# Designing a minibinder against a cupin domain-containing protein

The target is a cupin domain-containing protein from an unclassified Streptomyces.

Target sequence: MAPAPPGVRTAPLERHDAVPEPATTTTPAPDLAPGPAPSPRTAAPETPSLEGWSIVHVDDSVPWIPWGSDGKARARLTARADGYLMALVEAEPGYVTDPHTHAHTEFLYVIEGDCVNQGVPMTTGDVFAAAAGSRHSHFEALTPVRYLSVFKLPQDREDG

Starting binder sequence: MKSVDEQMRELEEEAKKFKPRNDADRRLVETVLEFVLLRKSKNPNEEAQREFIKEVKERMKKRQ

Computed backbone of the complex, before any changes:
Amino acid sequence: MAPAPPGVRTAPLERHDAVPEPATTTTPAPDLAPGPAPSPRTAAPETPSLEGWSIVHVDDSVPWIPWGSDGKARARLTARADGYLMALVEAEPGYVTDPHTHAHTEFLYVIEGDCVNQGVPMTTGDVFAAAAGSRHSHFEALTPVRYLSVFKLPQDREDG
Amino acid sequence: MKSVDEQMRELEEEAKKFKPRNDADRRLVETVLEFVLLRKSKNPNEEAQREFIKEVKERMKKRQ
Repeated sequence: MAPAPPGVRTAPLERHDAVPEPATTTTPAPDLAPGPAPSPRTAAPETPSLEGWSIVHVDDSVPWIPWGSDGKARARLTARADGYLMALVEAEPGYVTDPHTHAHTEFLYVIEGDCVNQGVPMTTGDVFAAAAGSRHSHFEALTPVRYLSVFKLPQDREDG
Repeated sequence: MKSVDEQMRELEEEAKKFKPRNDADRRLVETVLEFVLLRKSKNPNEEAQREFIKEVKERMKKRQ
């Protein structure tokens, strides 16, 4: 009995594609005759609730803020929920964060670039989680770095 | 000259009263209110804060 043919092409053709590939999105037909004639009742689709959700299209409408104290980074504050905030950070080479103690756990994902964090080299795709109470003594960008940071927004000491 | 703390307090009050007309305006307001809280830990540089305040006030004035 012959084995299955080995002719499956497995390597996807890498494309320099400036135009998005067509999605698998079904184009709606302009005028199907849908009439729910014999059905006694058809419930209308409900609009999903967005209560408690934060969904952000990150574009030029999301303002930049300065980040760090050395003028070498800027951030966009994007999604927010339950006191947490996602900051999309762009740092120039040589950006160094100020030493601090984490008041709350912070998560970070390196989207692109090379940095050194707590003496550990990190690169594109690397992540960390720093527990509340941990000390962040050194984060330094070695190249241009883009990263996503998730942390809890500080609260004022006095609620009034 | 007002201190940065006073200027940020004024900007916060302006942002609370600003009437957004679109998503960009809403994000600008949200960013200001969050920056008020973050500046003590994430950006203590007063010159950068003053530049941010100036830019936001200009944007809010343009959109009114």

All structures and outcomes here are computed predictions rather than measurements, and real binding may differ.

## Design 1: L38K

Leu38, in the binder's second helix, rests against target Leu77, Phe151 and Leu153. Would L38K hurt the binder's grip?

Result: Yes, predicted binding weakens greatly, and the starting design remains the parent. No reliable bound arrangement emerges, probably because burying a charge in this nonpolar patch is costly.

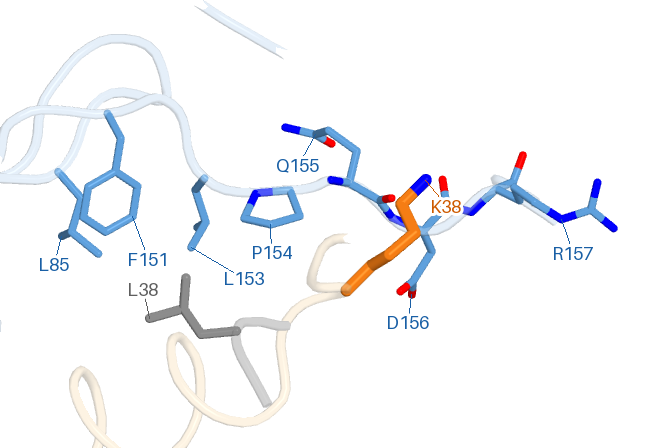
L38K overlaid on the parent's pose, with the old side chain gray, the new one orange, and target residues including Phe151 and Leu153 blue. In every panel, a dashed line is a polar contact in that particular model; the discussion ignores those that don't recur across predictions.

## Design 2: R59M

Arg59, in the binder's third helix, only grazes target Pro63. How does R59M affect affinity?

Result: No discernible effect is predicted, so the parent stays. Methionine finds no lasting contact, suggesting that the arginine's light touch contributes little.

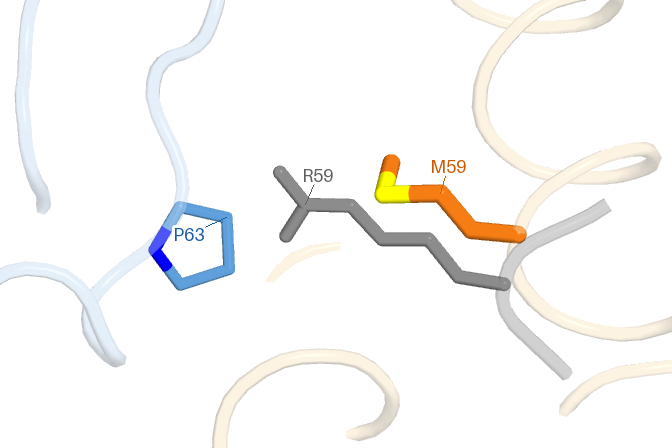
R59M beside target Pro63.

## Design 3: F35P, L38Q and A48M

In the binder's second helix, Phe35 touches target Ile65 and Pro66, while Leu38 meets target Leu77, Phe151 and Leu153. Ala48, in its third helix, touches target Pro66. Would swapping in F35P, L38Q and A48M be an upgrade?

Result: No, a large predicted downgrade, and all three are dropped. The binder cannot be placed with confidence. Proline may disrupt the helix and glutamine may be too polar, but no single replacement can be blamed.

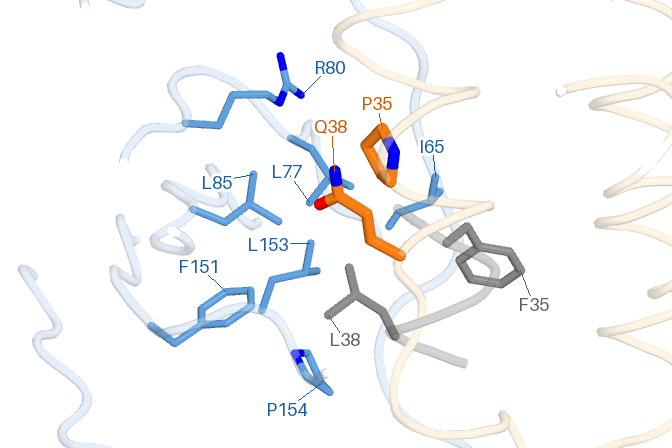
L38Q and F35P overlaid on the parent's pose, near target Ile65, Leu77 and Phe151.

## Design 4: E34I

Glu34, in the binder's second helix, forms a salt bridge with target Arg80 and lies against it, Leu77, Leu85 and Leu153. Does E34I weaken or strengthen the association?

Result: Neither, in the prediction, and the parent stands. Isoleucine touches only target Leu77 and Arg80, and binder Leu37 loses target Leu153. Nonpolar packing may offset the missing salt bridge.

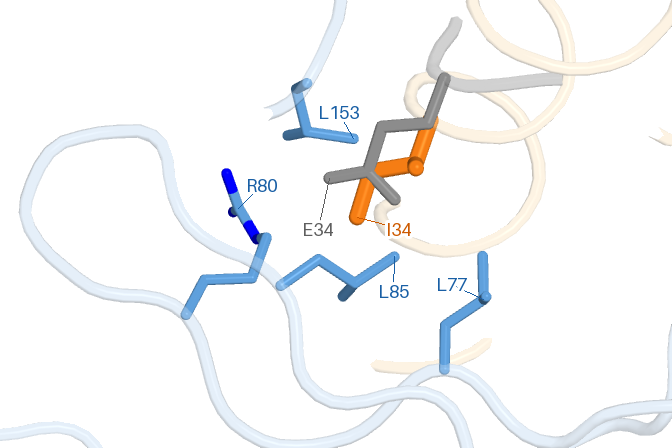
E34I among target Leu77, Arg80, Leu85 and Leu153.

## Design 5: E30K

One helical turn earlier, binder Glu30 also leans on target Arg80 and pairs with its charge. Is E30K a gain, a loss or a wash?

Result: A predicted wash, so glutamate stays. Lysine still touches Arg80 despite their like charges, suggesting that this salt bridge is dispensable.

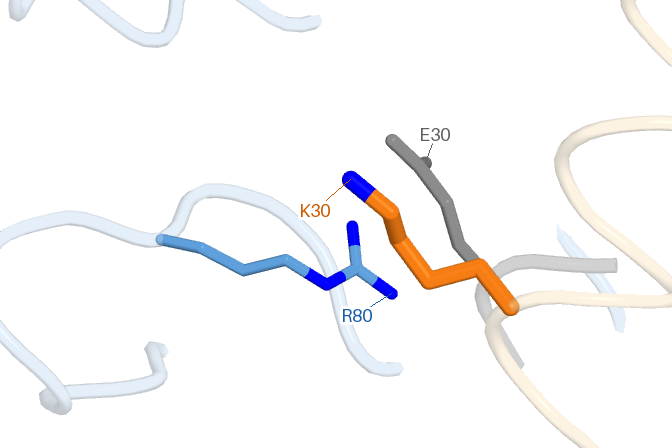
E30K beside target Arg80.

## Design 6: F35I

Binder Phe35 lays its ring against target Ile65 and Pro66. Would F35I hurt the binder's grip?

Result: No, binding is expected to hold steady, and the parent is kept. Isoleucine retains only Ile65. The binder loses hydrogen bonds to target Pro66 and Gly68 but gains others to Arg80 and Asp60, which may compensate.

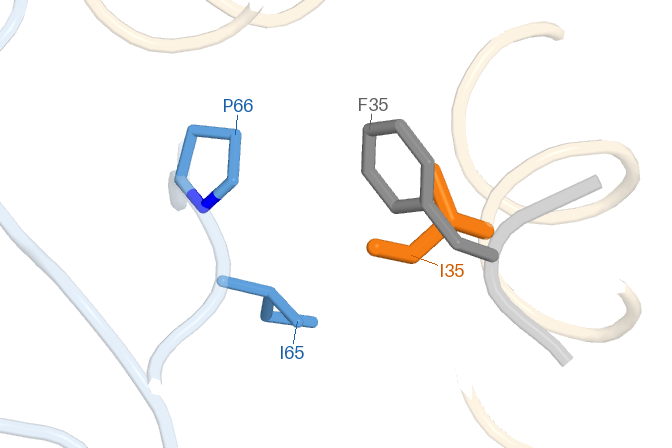
F35I beside target Ile65 and Pro66.

## Design 7: F52I

Binder Phe52 reaches target Ile65 and Pro66 from the third helix. What does F52I do to affinity?

Result: Predicted affinity falls sharply, and the replacement is discarded. There is no dependable complex to inspect. Isoleucine branches next to the backbone, which may suit both the helix and this packing site poorly.

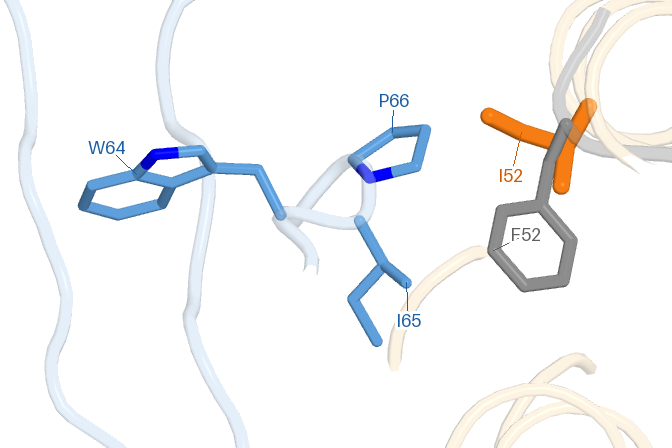
F52I near target Trp64, Ile65 and Pro66.

## Design 8: N45P

Asn45, in the loop between the binder's second and third helices, hydrogen-bonds to the backbone of target Ser69. Suppose N45P is swapped in: is that an upgrade?

Result: Yes, a large predicted upgrade, and this design becomes the parent. Proline nestles against target Ser69 and Gly71. Binder Thr31 gains a hydrogen bond to target Arg80 and binder Leu38 reaches target Trp67, while hydrogen bonds to target Pro66 and Gly68 disappear. Proline's ring restricts the backbone, so it plausibly holds the binder's loop in a shape that fits the target's.

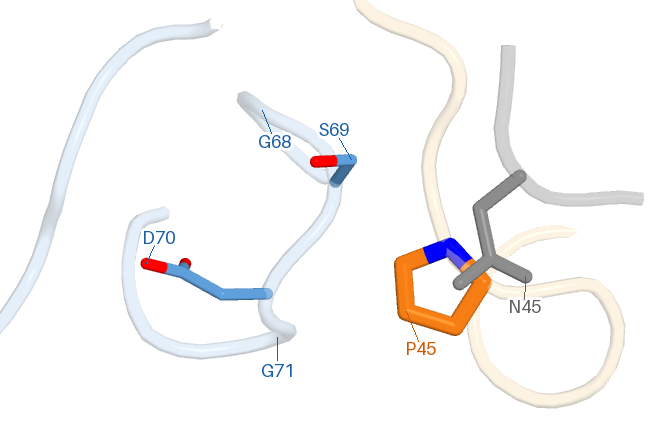
N45P beside the target loop from Gly68 to Gly71.

## Design 9: F35Y

In the new parent, binder Phe35 still touches target Ile65 and Pro66. Does F35Y, which adds a hydroxyl, weaken or strengthen the association?

Result: It weakens the modelled association and is not kept. Tyrosine preserves both contacts and adds a hydrogen bond to the Pro66 backbone, so the contacts do not explain the loss. Stripping water from the hydroxyl may cost more than that bond repays.

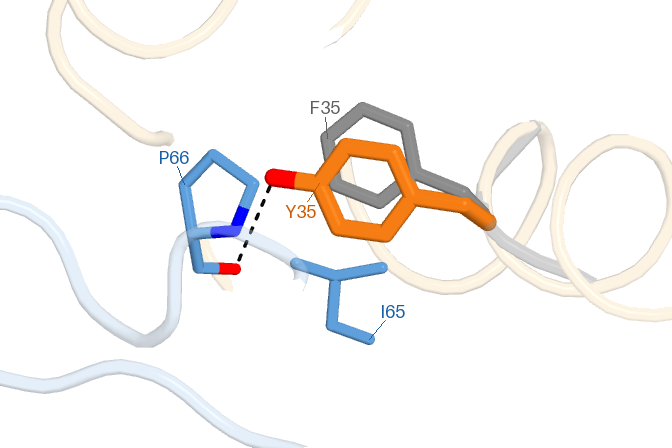
F35Y beside target Ile65 and Pro66.

## Design 10: R27N, K42M and K62E

In the binder's second helix, Arg27 hydrogen-bonds to target Ser61, while Lys42 touches target Trp67 and Gly68 and hydrogen-bonds to Gln155 and, backbone to backbone, Ser69. Lys62, in its third helix, has no persistent target contact. Together, are R27N, K42M and K62E a gain, a loss or a wash?

Result: A predicted gain, and all three enter the parent. Binder Asn27 keeps the bond to target Ser61 and touches Val62. Binder Met42 retains only the packing, and Glu62 makes no stable contact. Target Arg80 loses its polar links to binder Glu30 and Thr31. Uncharged methionine may suit the tryptophan better, but the credit cannot be divided among the replacements.

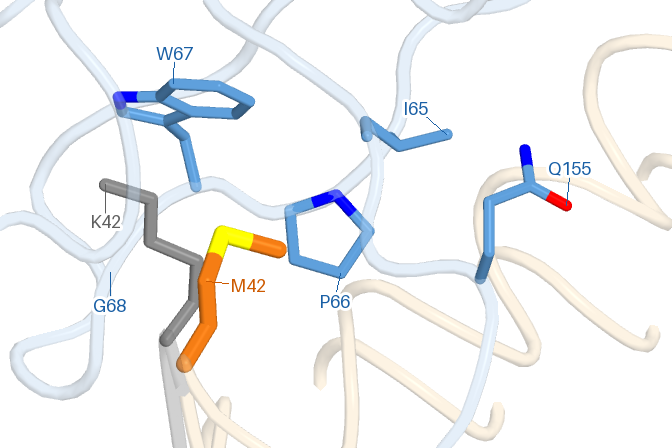
K42M near target Trp67, Gly68 and Gln155.

## Design 11: M42Y

Binder Met42 now lies against target Trp67 and Gly68. Would M42Y hurt the binder's grip?

Result: No, predicted binding holds steady, and methionine stays. Tyrosine keeps both contacts, touches target Pro66 and hydrogen-bonds to its backbone. Extra contacts need not make a better design.

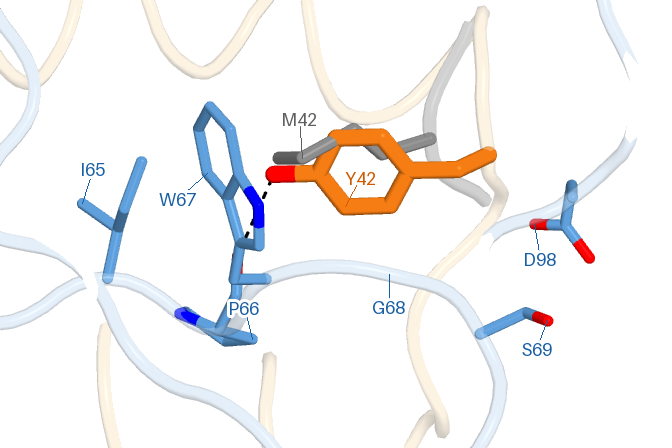
M42Y near target Pro66, Trp67 and Gly68.

## Design 12: L38V

Binder Leu38 sits against target Leu77, Phe151 and Leu153. How does shortening it with L38V affect affinity?

Result: Computed affinity shows no clear change, and leucine stays. Valine trades those partners for target Trp67. Set beside L38K, this suggests that nonpolar character matters more here than the exact contacts.

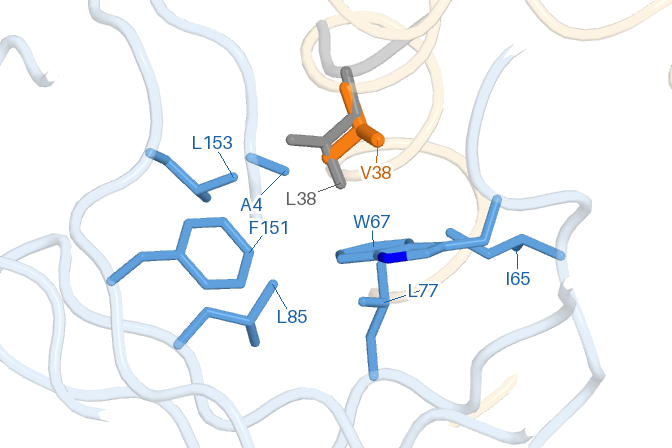
L38V among target Trp67, Leu77, Phe151 and Leu153.

## Design 13: M42Q

Suppose M42Q puts a polar amide where binder Met42 meets target Trp67 and Gly68. Would that be an upgrade?

Result: No, more of a predicted wash, leaving the parent unchanged. Glutamine keeps the packing and adds hydrogen bonds with target Gly68, Ser69 (backbone to backbone) and Gln155. These may merely replace bonds to water.

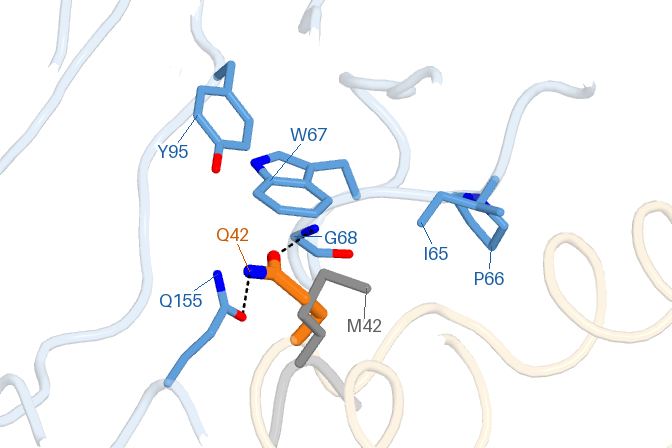
M42Q near target Trp67, Gly68 and Gln155.

## Design 14: E34D

Binder Glu34 still pairs with target Arg80 and touches Leu77, Leu85 and Leu153. Does E34D weaken or strengthen the association?

Result: It is predicted to do neither, so glutamate remains. The shorter aspartate keeps those contacts and adds a salt bridge to target Arg157. As with E34I, charge pairing here appears to make little net difference.

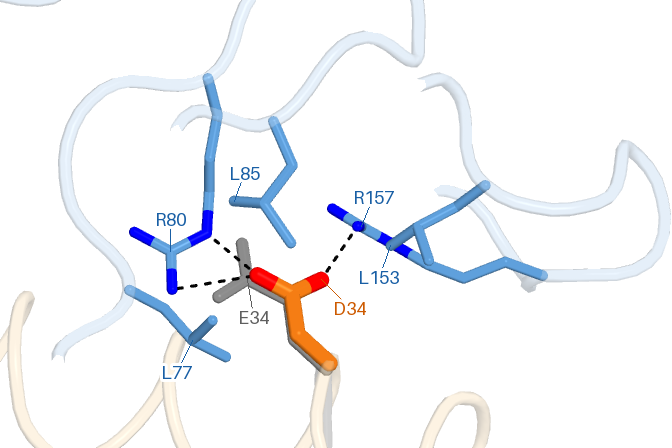
E34D near target Leu77, Arg80 and Arg157.

## Design 15: F52L

Binder Phe52 still presses on target Ile65 and Pro66. Is F52L a gain, a loss or a wash?

Result: A wash in the prediction, and phenylalanine stays. Leucine preserves both contacts. It branches farther from the backbone than isoleucine, so shape may matter more than aromaticity, although the two replacements are made in different parents.

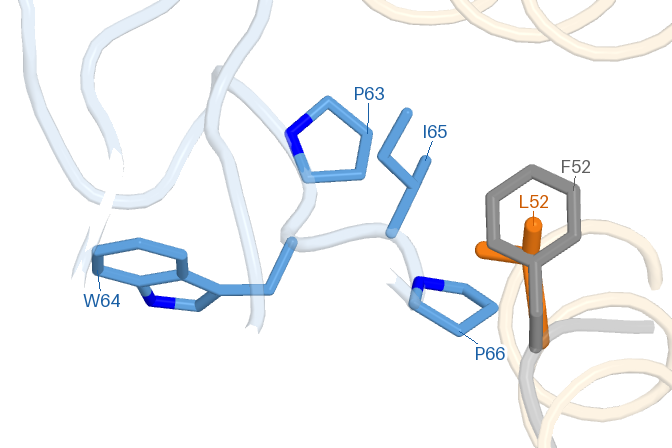
F52L beside the target stretch from Pro63 to Pro66.

## Design 16: E34I, L37M and P45D

In the binder's second helix, Glu34 meets target Arg80 and the nearby leucines, while Leu37 just brushes target Leu153. Pro45, in the binder's loop, touches target Ser69 and Gly71. Would combining E34I, L37M and P45D hurt the grip?

Result: Yes, predicted binding weakens, and the parent stands. Binder Ile34 loses the salt bridge and target Leu85, binder Met37 settles against target Leu153, and binder Asp45 keeps only target Gly71. Losing proline is a plausible cause, given the earlier single replacements, but this design does not isolate it.

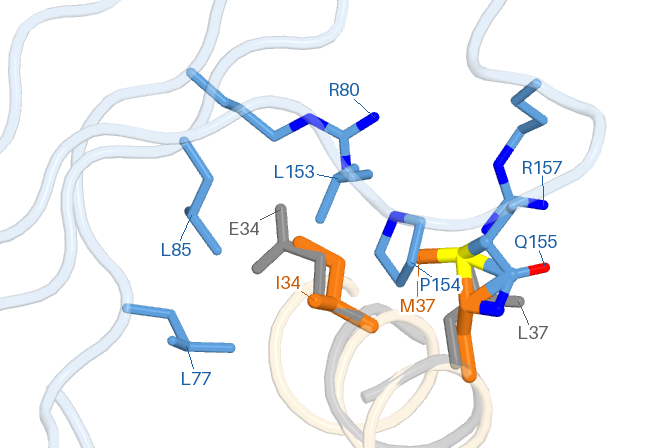
E34I and L37M near target Leu77, Arg80 and Leu153.

## The final design

Design 10 is the best overall. It carries R27N, K42M, N45P and K62E, has a confidently modelled interface, and is predicted to bind far better than the start.

Final binder sequence: MKSVDEQMRELEEEAKKFKPRNDADRNLVETVLEFVLLRKSMNPPEEAQREFIKEVKERMKERQ

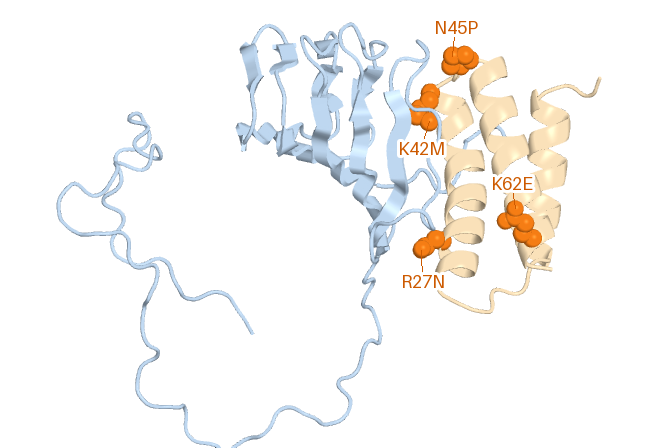
The final complex, with the target pale blue, the binder pale orange and side chains that differ from the start as orange spheres.

## What this target wants from a binder

The predictions favor nonpolar packing beside a constrained loop. Proline at binder position 45, against target Ser69 and Gly71, gives the clearest single improvement. Binder position 38 suits leucine, facing target Leu77, Phe151 and Leu153, and tolerates valine. Against target Ile65 and Pro66, binder position 35 accepts phenylalanine or isoleucine, and position 52 phenylalanine or leucine.

Binder Asn27, Met42 and Glu62 are favored as a set, though tyrosine or glutamine at 42 serves about as well against target Trp67. The salt bridges from binder positions 30 and 34 to target Arg80 each appear dispensable, and extra hydrogen bonds bring no reliable benefit.

In the binder, the predictions argue against lysine at 38, isoleucine at 52 and tyrosine at 35. Proline at 35, glutamine at 38 and aspartate at 45 are also suspect, although that evidence comes only from combined replacements.